# Swapping side chains on a minibinder for a MazG-like protein

The starting design is a 79-residue minibinder that sets three helices against a largely helical patch of its target, a MazG-like nucleotide pyrophosphohydrolase family protein from the Rhizobium/Agrobacterium group.

Target sequence: MSTTTNFIAELVRAANKIDRLTTVEKYRLLERAAYTIRDMEAQLGNAIDQKAHRIAGELLTLTEMVMDGGYNVLVAQGMLEGADAIRRLRILADKKLN

Starting binder: MTTSERREAIRRWLHAAGLPELFDRRRRLREELARAGGAADPELRRELEETERQIRRRGAKVERAAASGDPDADIDDLV

All structures and binding outcomes here are computational estimates, and none has been measured.

On the binder's first helix, Ile10 rests against target Leu74, Gln77 and Glu81, and Leu14 against target Glu58 and Thr61. The second helix covers target Thr61, Glu64 and Met65, while the third meets the stretch from Tyr71 to Leu74, where a target loop runs into a helix.

Each candidate makes one or more swaps in the parent, the best binder design so far, and is compared with it.

## 1. Glu63Leu

Glu63, on the binder's third helix, touches target Tyr71 and Val73 and hydrogen-bonds to the backbone of target Asn72, Val73 and Leu74. Is Glu63Leu a help, a hindrance or neither?

Result: A large hindrance to predicted binding.

No reliable bound arrangement emerges. A leucine side chain cannot accept hydrogen bonds, which probably costs the binder its hold on that backbone.

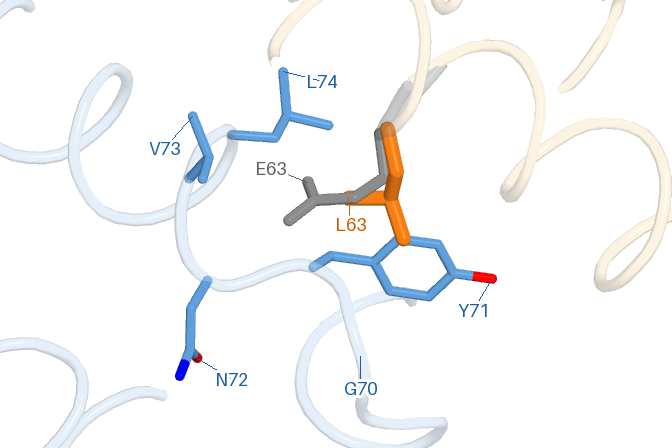
Glu63Leu overlaid on the parent's pose, with the old side chain gray, the new one orange and target Gly70 through Leu74 blue. Only one of the repeated predictions is pictured each time, with dashes for its possible hydrogen bonds; the description keeps to bonds found in a majority of the models.

## 2. Arg7Lys + Arg26Lys

Binder Arg7, on the first helix, forms a salt bridge with target Asp84 near the target's positive Lys51 and Arg88. Binder Arg26, on the second, pairs with target Glu64 and Asp68. Would two lysines be preferred?

Result: No, the parent is predicted to bind better.

Both charges survive, so arginine's reach or hydrogen bonding may matter at one site at least. Neither swap can be singled out.

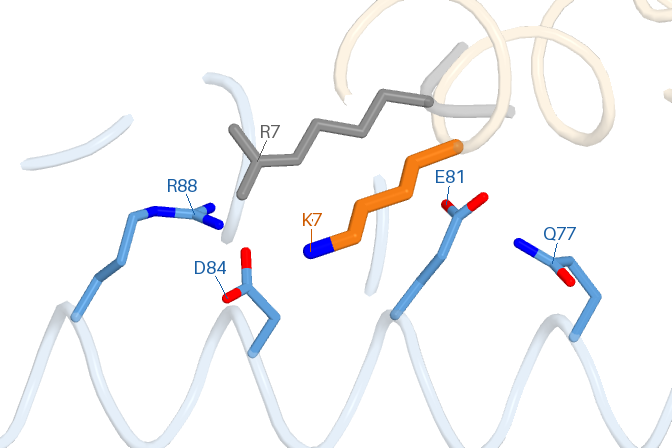
Arg7Lys beside target Gln77, Glu81, Asp84 and Arg88.

## 3. Phe23Trp

On the binder's second helix, Phe23 lies against target Thr61, Glu64 and Met65. How does Phe23Trp affect the bound state?

Result: The modelled complex is greatly destabilised.

The binder's placement becomes uncertain. Tryptophan's double ring may need more room than this stretch of target helix allows.

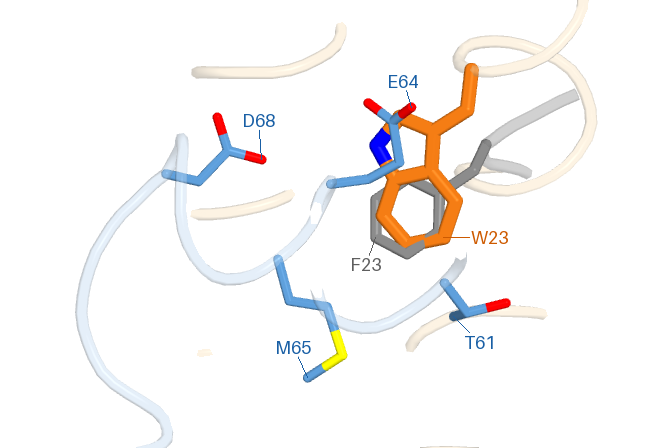
Phe23Trp with target Thr61, Glu64, Met65 and Asp68.

## 4. Arg6Ile + Phe23Arg

Arg6, on the binder's first helix, only grazes target Gln77 and Glu81, while binder Phe23 sits on target Thr61, Glu64 and Met65. What is the verdict on Arg6Ile + Phe23Arg?

Result: The pair badly hinders predicted binding.

Arginine might seem suited to the nearby target Glu64, but a long, charged chain could fit poorly here. The accompanying swap leaves that explanation tentative.

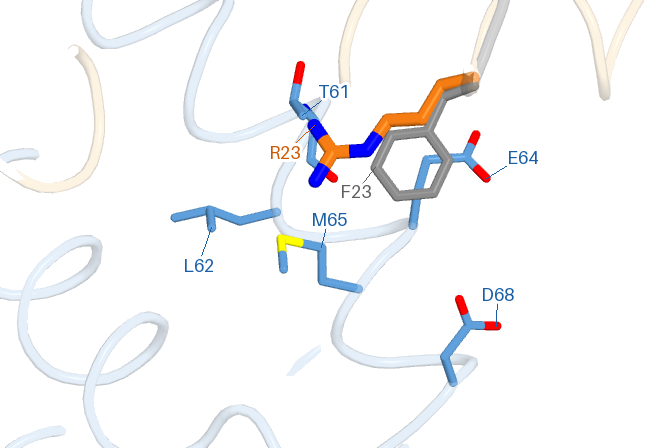
Phe23Arg laid onto the parent's pose, near target Thr61, Glu64, Met65 and Asp68.

## 5. Thr3Ile

Thr3, near the beginning of the binder's first helix, makes no lasting contact with the target. Would Thr3Ile engage the target better than the parent?

Result: No, the computed comparison favors the parent.

The swap replaces a small polar side chain with a greasy one, but the contacts do not explain the loss.

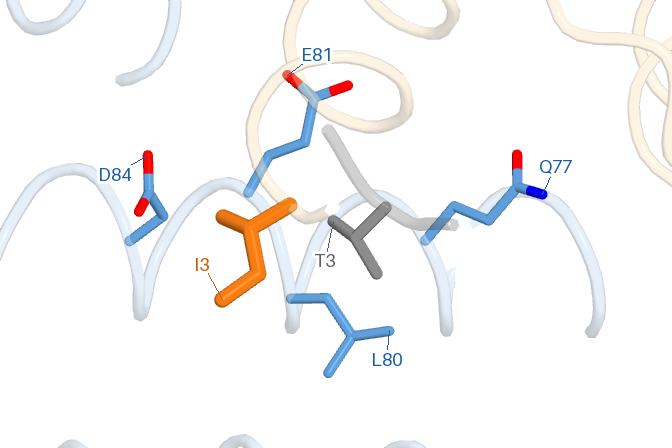
Thr3Ile with target Gln77, Leu80, Glu81 and Asp84.

## 6. Arg6Ile + Glu8Arg

In the binder's first helix, Arg6 brushes target Gln77 and Glu81, and Glu8 forms a salt bridge with target Arg54. What does Arg6Ile + Glu8Arg do to the complex?

Result: It is predicted to destabilise it.

Reversing the charge at position 8 could turn attraction to target Arg54 into repulsion, although that swap is not tested alone.

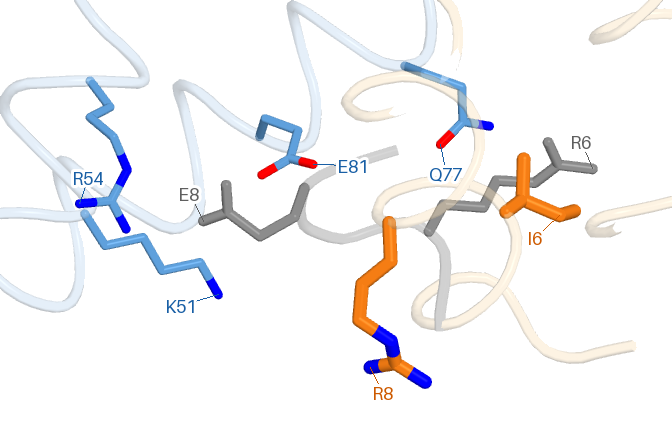
Arg6Ile + Glu8Arg with target Lys51, Arg54, Gln77 and Glu81.

## 7. Gly59Phe

Gly59, on the binder's third helix, makes only glancing contact with target Met65 and Tyr71. Does Gly59Phe help, hinder or make no difference?

Result: It severely hinders modelled binding.

No convincing pose is found. Glycine has no side chain, so its light contact may mark a close approach with no space for a ring.

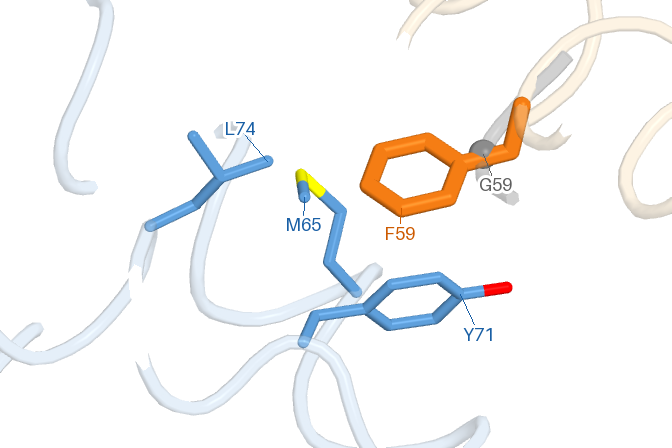
Gly59Phe beside target Met65, Tyr71 and Leu74.

## 8. Arg56Lys

Binder Arg56, also on the third helix, just reaches target Tyr71. Would Arg56Lys be preferred over the parent?

Result: No, the parent is expected to bind better.

Lysine keeps the charge but is shorter and offers fewer hydrogen bonds. That may matter, though so faint a contact explains little.

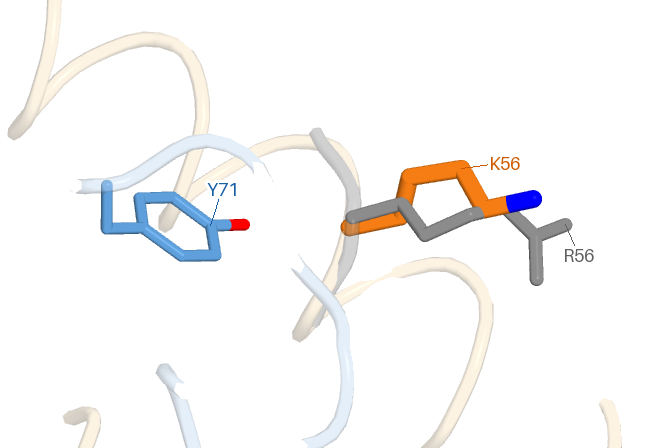
Arg56Lys next to target Tyr71.

## 9. Phe23Val

The ring of binder Phe23 meets target Thr61, Glu64 and Met65. How would you describe the effect of Phe23Val on the bound state?

Result: The predicted complex is greatly stabilised, and this candidate becomes the parent.

Val23 still touches target Thr61 and Glu64 but leaves Met65. Elsewhere, binder Arg7 settles against target Glu81, binder His15 against target Glu58, and binder Pro20 against target Thr61. Arg7 also escapes the like charge of target Arg88. Binder Glu8 loses its salt bridge to target Arg54, and binder Ile10 its contact with target Glu81. Such widespread changes suggest that the smaller side chain lets the whole binder seat differently.

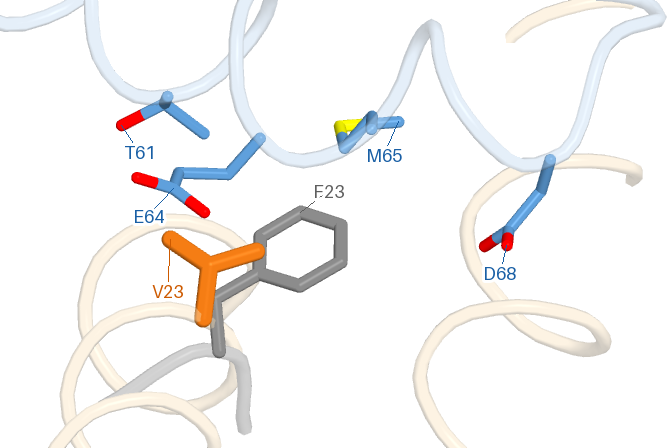
Phe23Val with target Thr61, Glu64, Met65 and Asp68.

## 10. Arg7Tyr + Glu63Ile

In the new parent, Arg7 forms a salt bridge with target Glu81. Binder Glu63 touches target Gly70, Tyr71 and Val73 and keeps its backbone hydrogen bonds. Is Arg7Tyr + Glu63Ile a help, a hindrance or neither?

Result: A major hindrance, by prediction.

Tyrosine cannot keep the salt bridge, nor isoleucine the hydrogen bonds. The second loss may be enough, given the outcome of Glu63Leu.

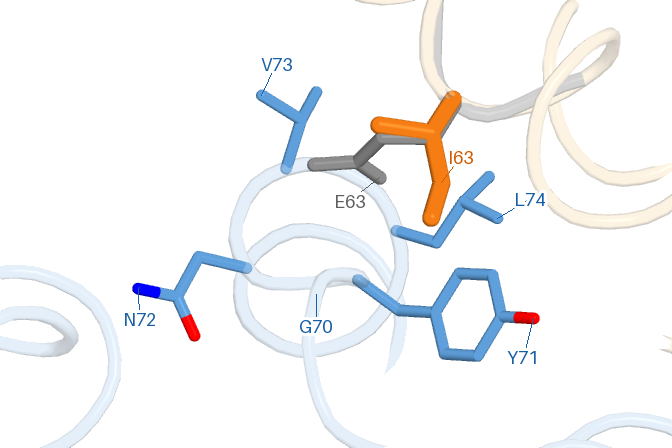
Glu63Ile overlaid on the parent's pose, beside target Gly70 through Leu74.

## 11. Glu8Lys + Leu19Arg

Binder Glu8 now only skims target Lys51, while Leu19, on the binder's second helix, leans on target Met65. Would Glu8Lys + Leu19Arg be favored over the parent?

Result: No, the parent is predicted to bind far better.

Arginine may spoil a hydrophobic contact with methionine, and the new lysine may repel target Lys51. Either or both could be responsible.

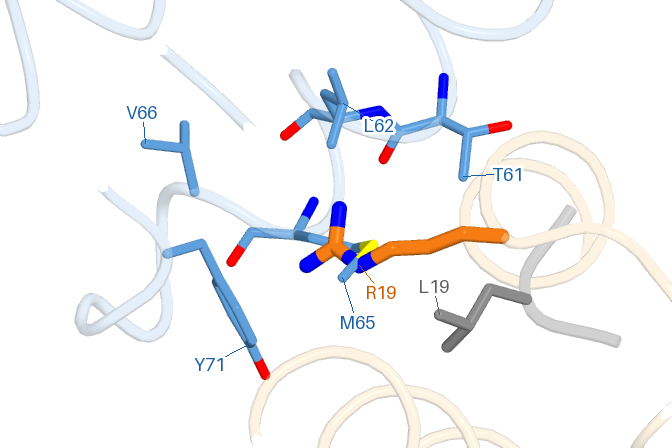
Leu19Arg laid onto the parent's pose, with target Thr61, Leu62, Met65, Val66 and Tyr71.

## 12. Gly59Gln

Binder Gly59 lightly touches target Met65, Tyr71 and Leu74. What is the impact of Gly59Gln on the bound state?

Result: The computed complex is strongly destabilised.

Flexible, polar glutamine fares poorly, as phenylalanine does. That points to a shortage of space more than to a particular chemistry.

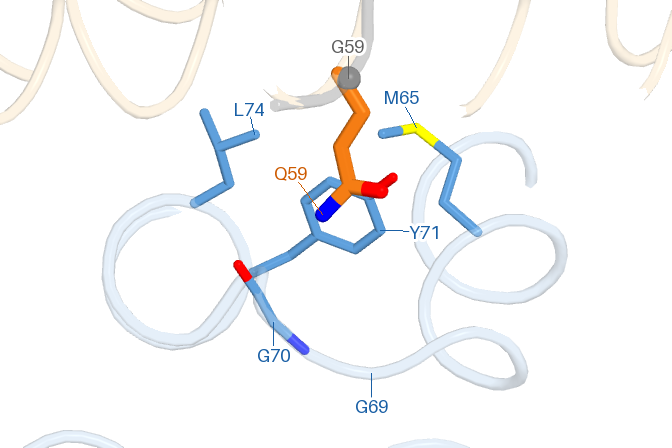
Gly59Gln placed on the parent's pose, near target Met65, Gly69, Gly70, Tyr71 and Leu74.

## 13. Arg7Ile + Val23Phe

Binder Arg7 pairs with target Glu81, and binder Val23 rests on target Thr61 and Glu64. What is the verdict on Arg7Ile + Val23Phe?

Result: A large hindrance to expected binding.

Restoring phenylalanine undoes the swap from candidate 9, making its bulk the likely cause. The share due to Arg7Ile cannot be separated here.

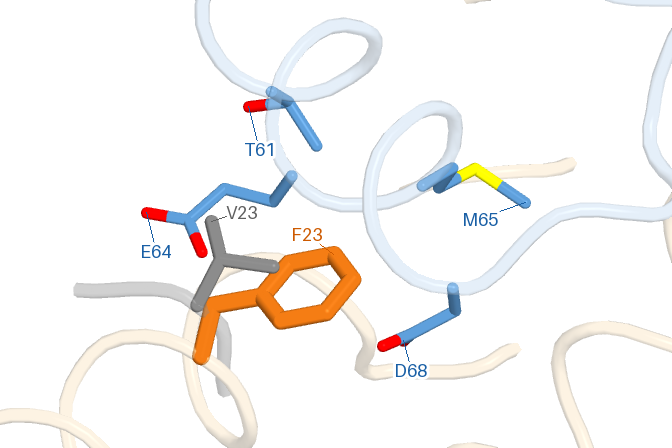
Val23Phe with target Thr61, Glu64, Met65 and Asp68.

## 14. Pro20Ser + Gly59Phe

Pro20, on the binder's second helix, sits against target Thr61, while binder Gly59 grazes target Met65, Tyr71 and Leu74. Would Pro20Ser + Gly59Phe be preferred?

Result: No, modelled binding is far better for the parent.

Gly59Phe is damaging by itself in the starting design, so crowding is again plausible. Losing the proline contact may or may not add to it.

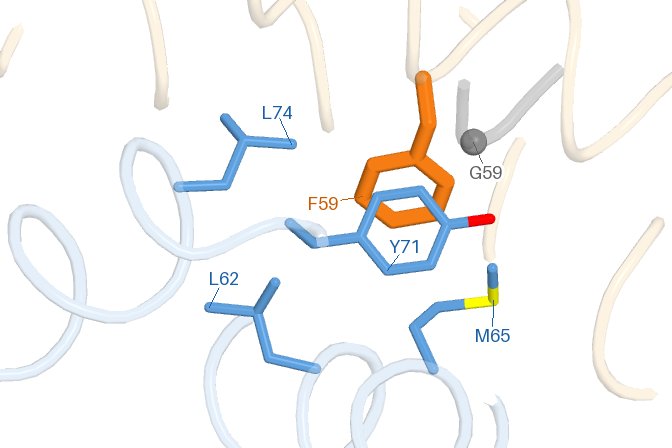
Gly59Phe with target Leu62, Met65, Tyr71 and Leu74.

## 15. Val23Tyr + Glu63Trp

Binder Val23 contacts target Thr61 and Glu64, and binder Glu63 holds the target backbone from Asn72 to Leu74. How does the complex respond to Val23Tyr + Glu63Trp?

Result: It is sharply destabilised in the prediction.

The pose is unresolved. Both swaps are suspects, since one returns a ring to position 23 and the other removes the hydrogen-bonding carboxylate.

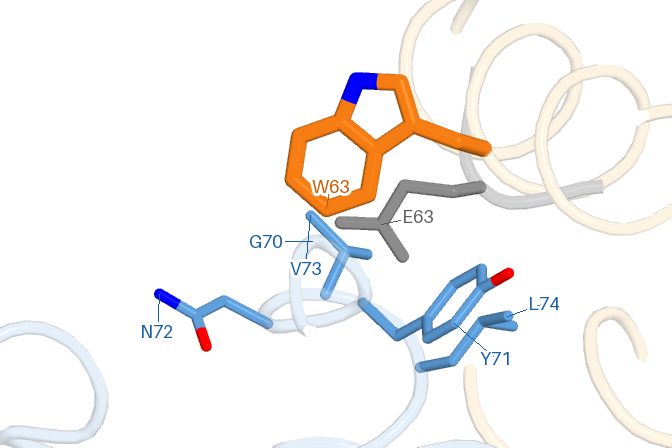
Glu63Trp overlaid on the parent's pose, with target Gly70 through Leu74.

## 16. Arg6Ile + Arg7Ile

Binder Arg6 brushes target Val73 and Gln77, and its neighbour Arg7 forms a salt bridge with target Glu81. Do two isoleucines help, hinder or change nothing?

Result: They help predicted binding, and both join Val23 in the new parent.

Ile6 has no consistent target contact. Ile7 lies against target Glu81 without the salt bridge, and binder Glu63 gains packing against target Leu74. Thinning an arginine-rich stretch might ease repulsion within the binder, but the contacts offer no clear explanation, and neither swap earns the credit alone.

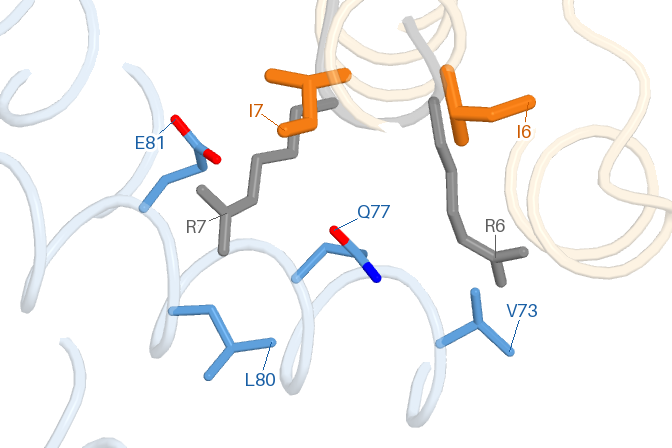
Arg6Ile + Arg7Ile beside target Val73, Gln77, Leu80 and Glu81.

## 17. Arg27Lys + Gly59Leu

Arg27, on the binder's second helix, forms a salt bridge with target Glu64. Binder Gly59 still skims target Met65, Tyr71 and Leu74. Would Arg27Lys + Gly59Leu be chosen over the parent?

Result: No, the parent is computed to bind far better.

Lysine preserves the charge, whereas leucine adds bulk where other side chains have fared badly. Gly59Leu is the likelier cause, though it is not isolated.

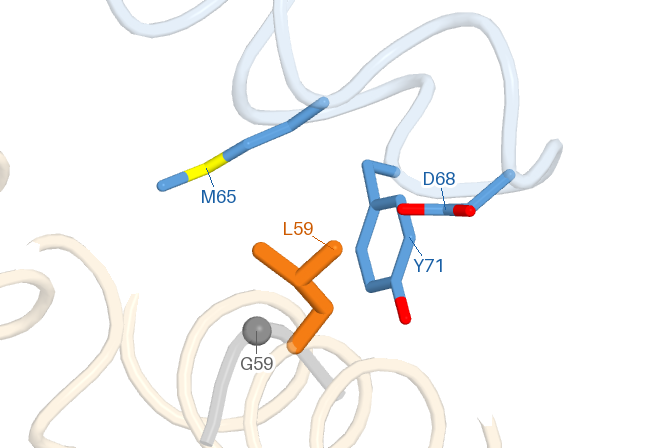
Gly59Leu with target Met65, Asp68 and Tyr71.

## 18. Ile7Lys + Ala60Leu

Binder Ile7 rests on target Glu81, and Ala60, on the binder's third helix, scarcely reaches target Tyr71. What does Ile7Lys + Ala60Leu do to the bound state?

Result: The modelled complex is stabilised, and both swaps are kept.

Lys7 stays against target Glu81 and restores a salt bridge to it, while Leu60 settles on the ring of target Tyr71. Binder Arg56 now lies against target Asp68 and hydrogen-bonds to the backbone of target Asp68 and Gly69. Charge pairing and a closer fit along the loop may both contribute.

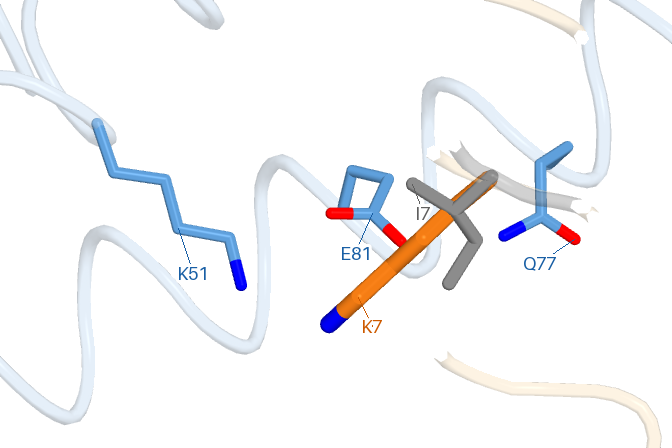
Ile7Lys with target Lys51, Gln77 and Glu81.

## What this target wants

The best design overall is candidate 18, which differs from the start by Arg6Ile + Arg7Lys + Phe23Val + Ala60Leu. It is predicted to bind far better than the start, with a confidently modelled interface.

Final binder: MTTSEIKEAIRRWLHAAGLPELVDRRRRLREELARAGGAADPELRRELEETERQIRRRGLKVERAAASGDPDADIDDLV

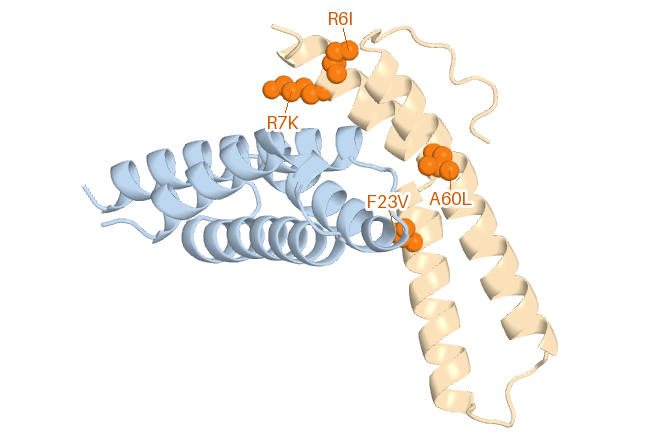
The whole final complex, with the target pale blue, the binder pale orange and side chains that differ from the start as orange spheres.

The predictions favor three binder features most clearly. Position 63 suits glutamate, which accepts hydrogen bonds from the target backbone at Asn72, Val73 and Leu74. Position 59 suits glycine, probably because the third helix passes so close to the target. Position 23 suits compact valine against target Thr61 and Glu64.

Around these, the favored design sets hydrophobic side chains on hydrophobic partners: binder Leu19 on target Met65, Leu60 on target Tyr71, Val62 on target Leu74 and Ala66 on target Val73. Polar contacts complete the interface, with binder Arg11 and His15 engaging target Glu58, and binder Arg26 and Arg56 reaching target backbone. Binder position 7 looks more tolerant, since both isoleucine and lysine appear in improved candidates, with lysine matching the charge of target Glu81.

The predictions argue against hydrophobic replacements for binder Glu63, added bulk at position 59, and rings or long side chains at position 23. Less certainly, because the evidence comes from paired swaps, they also discourage positive charges at binder positions 8 and 19.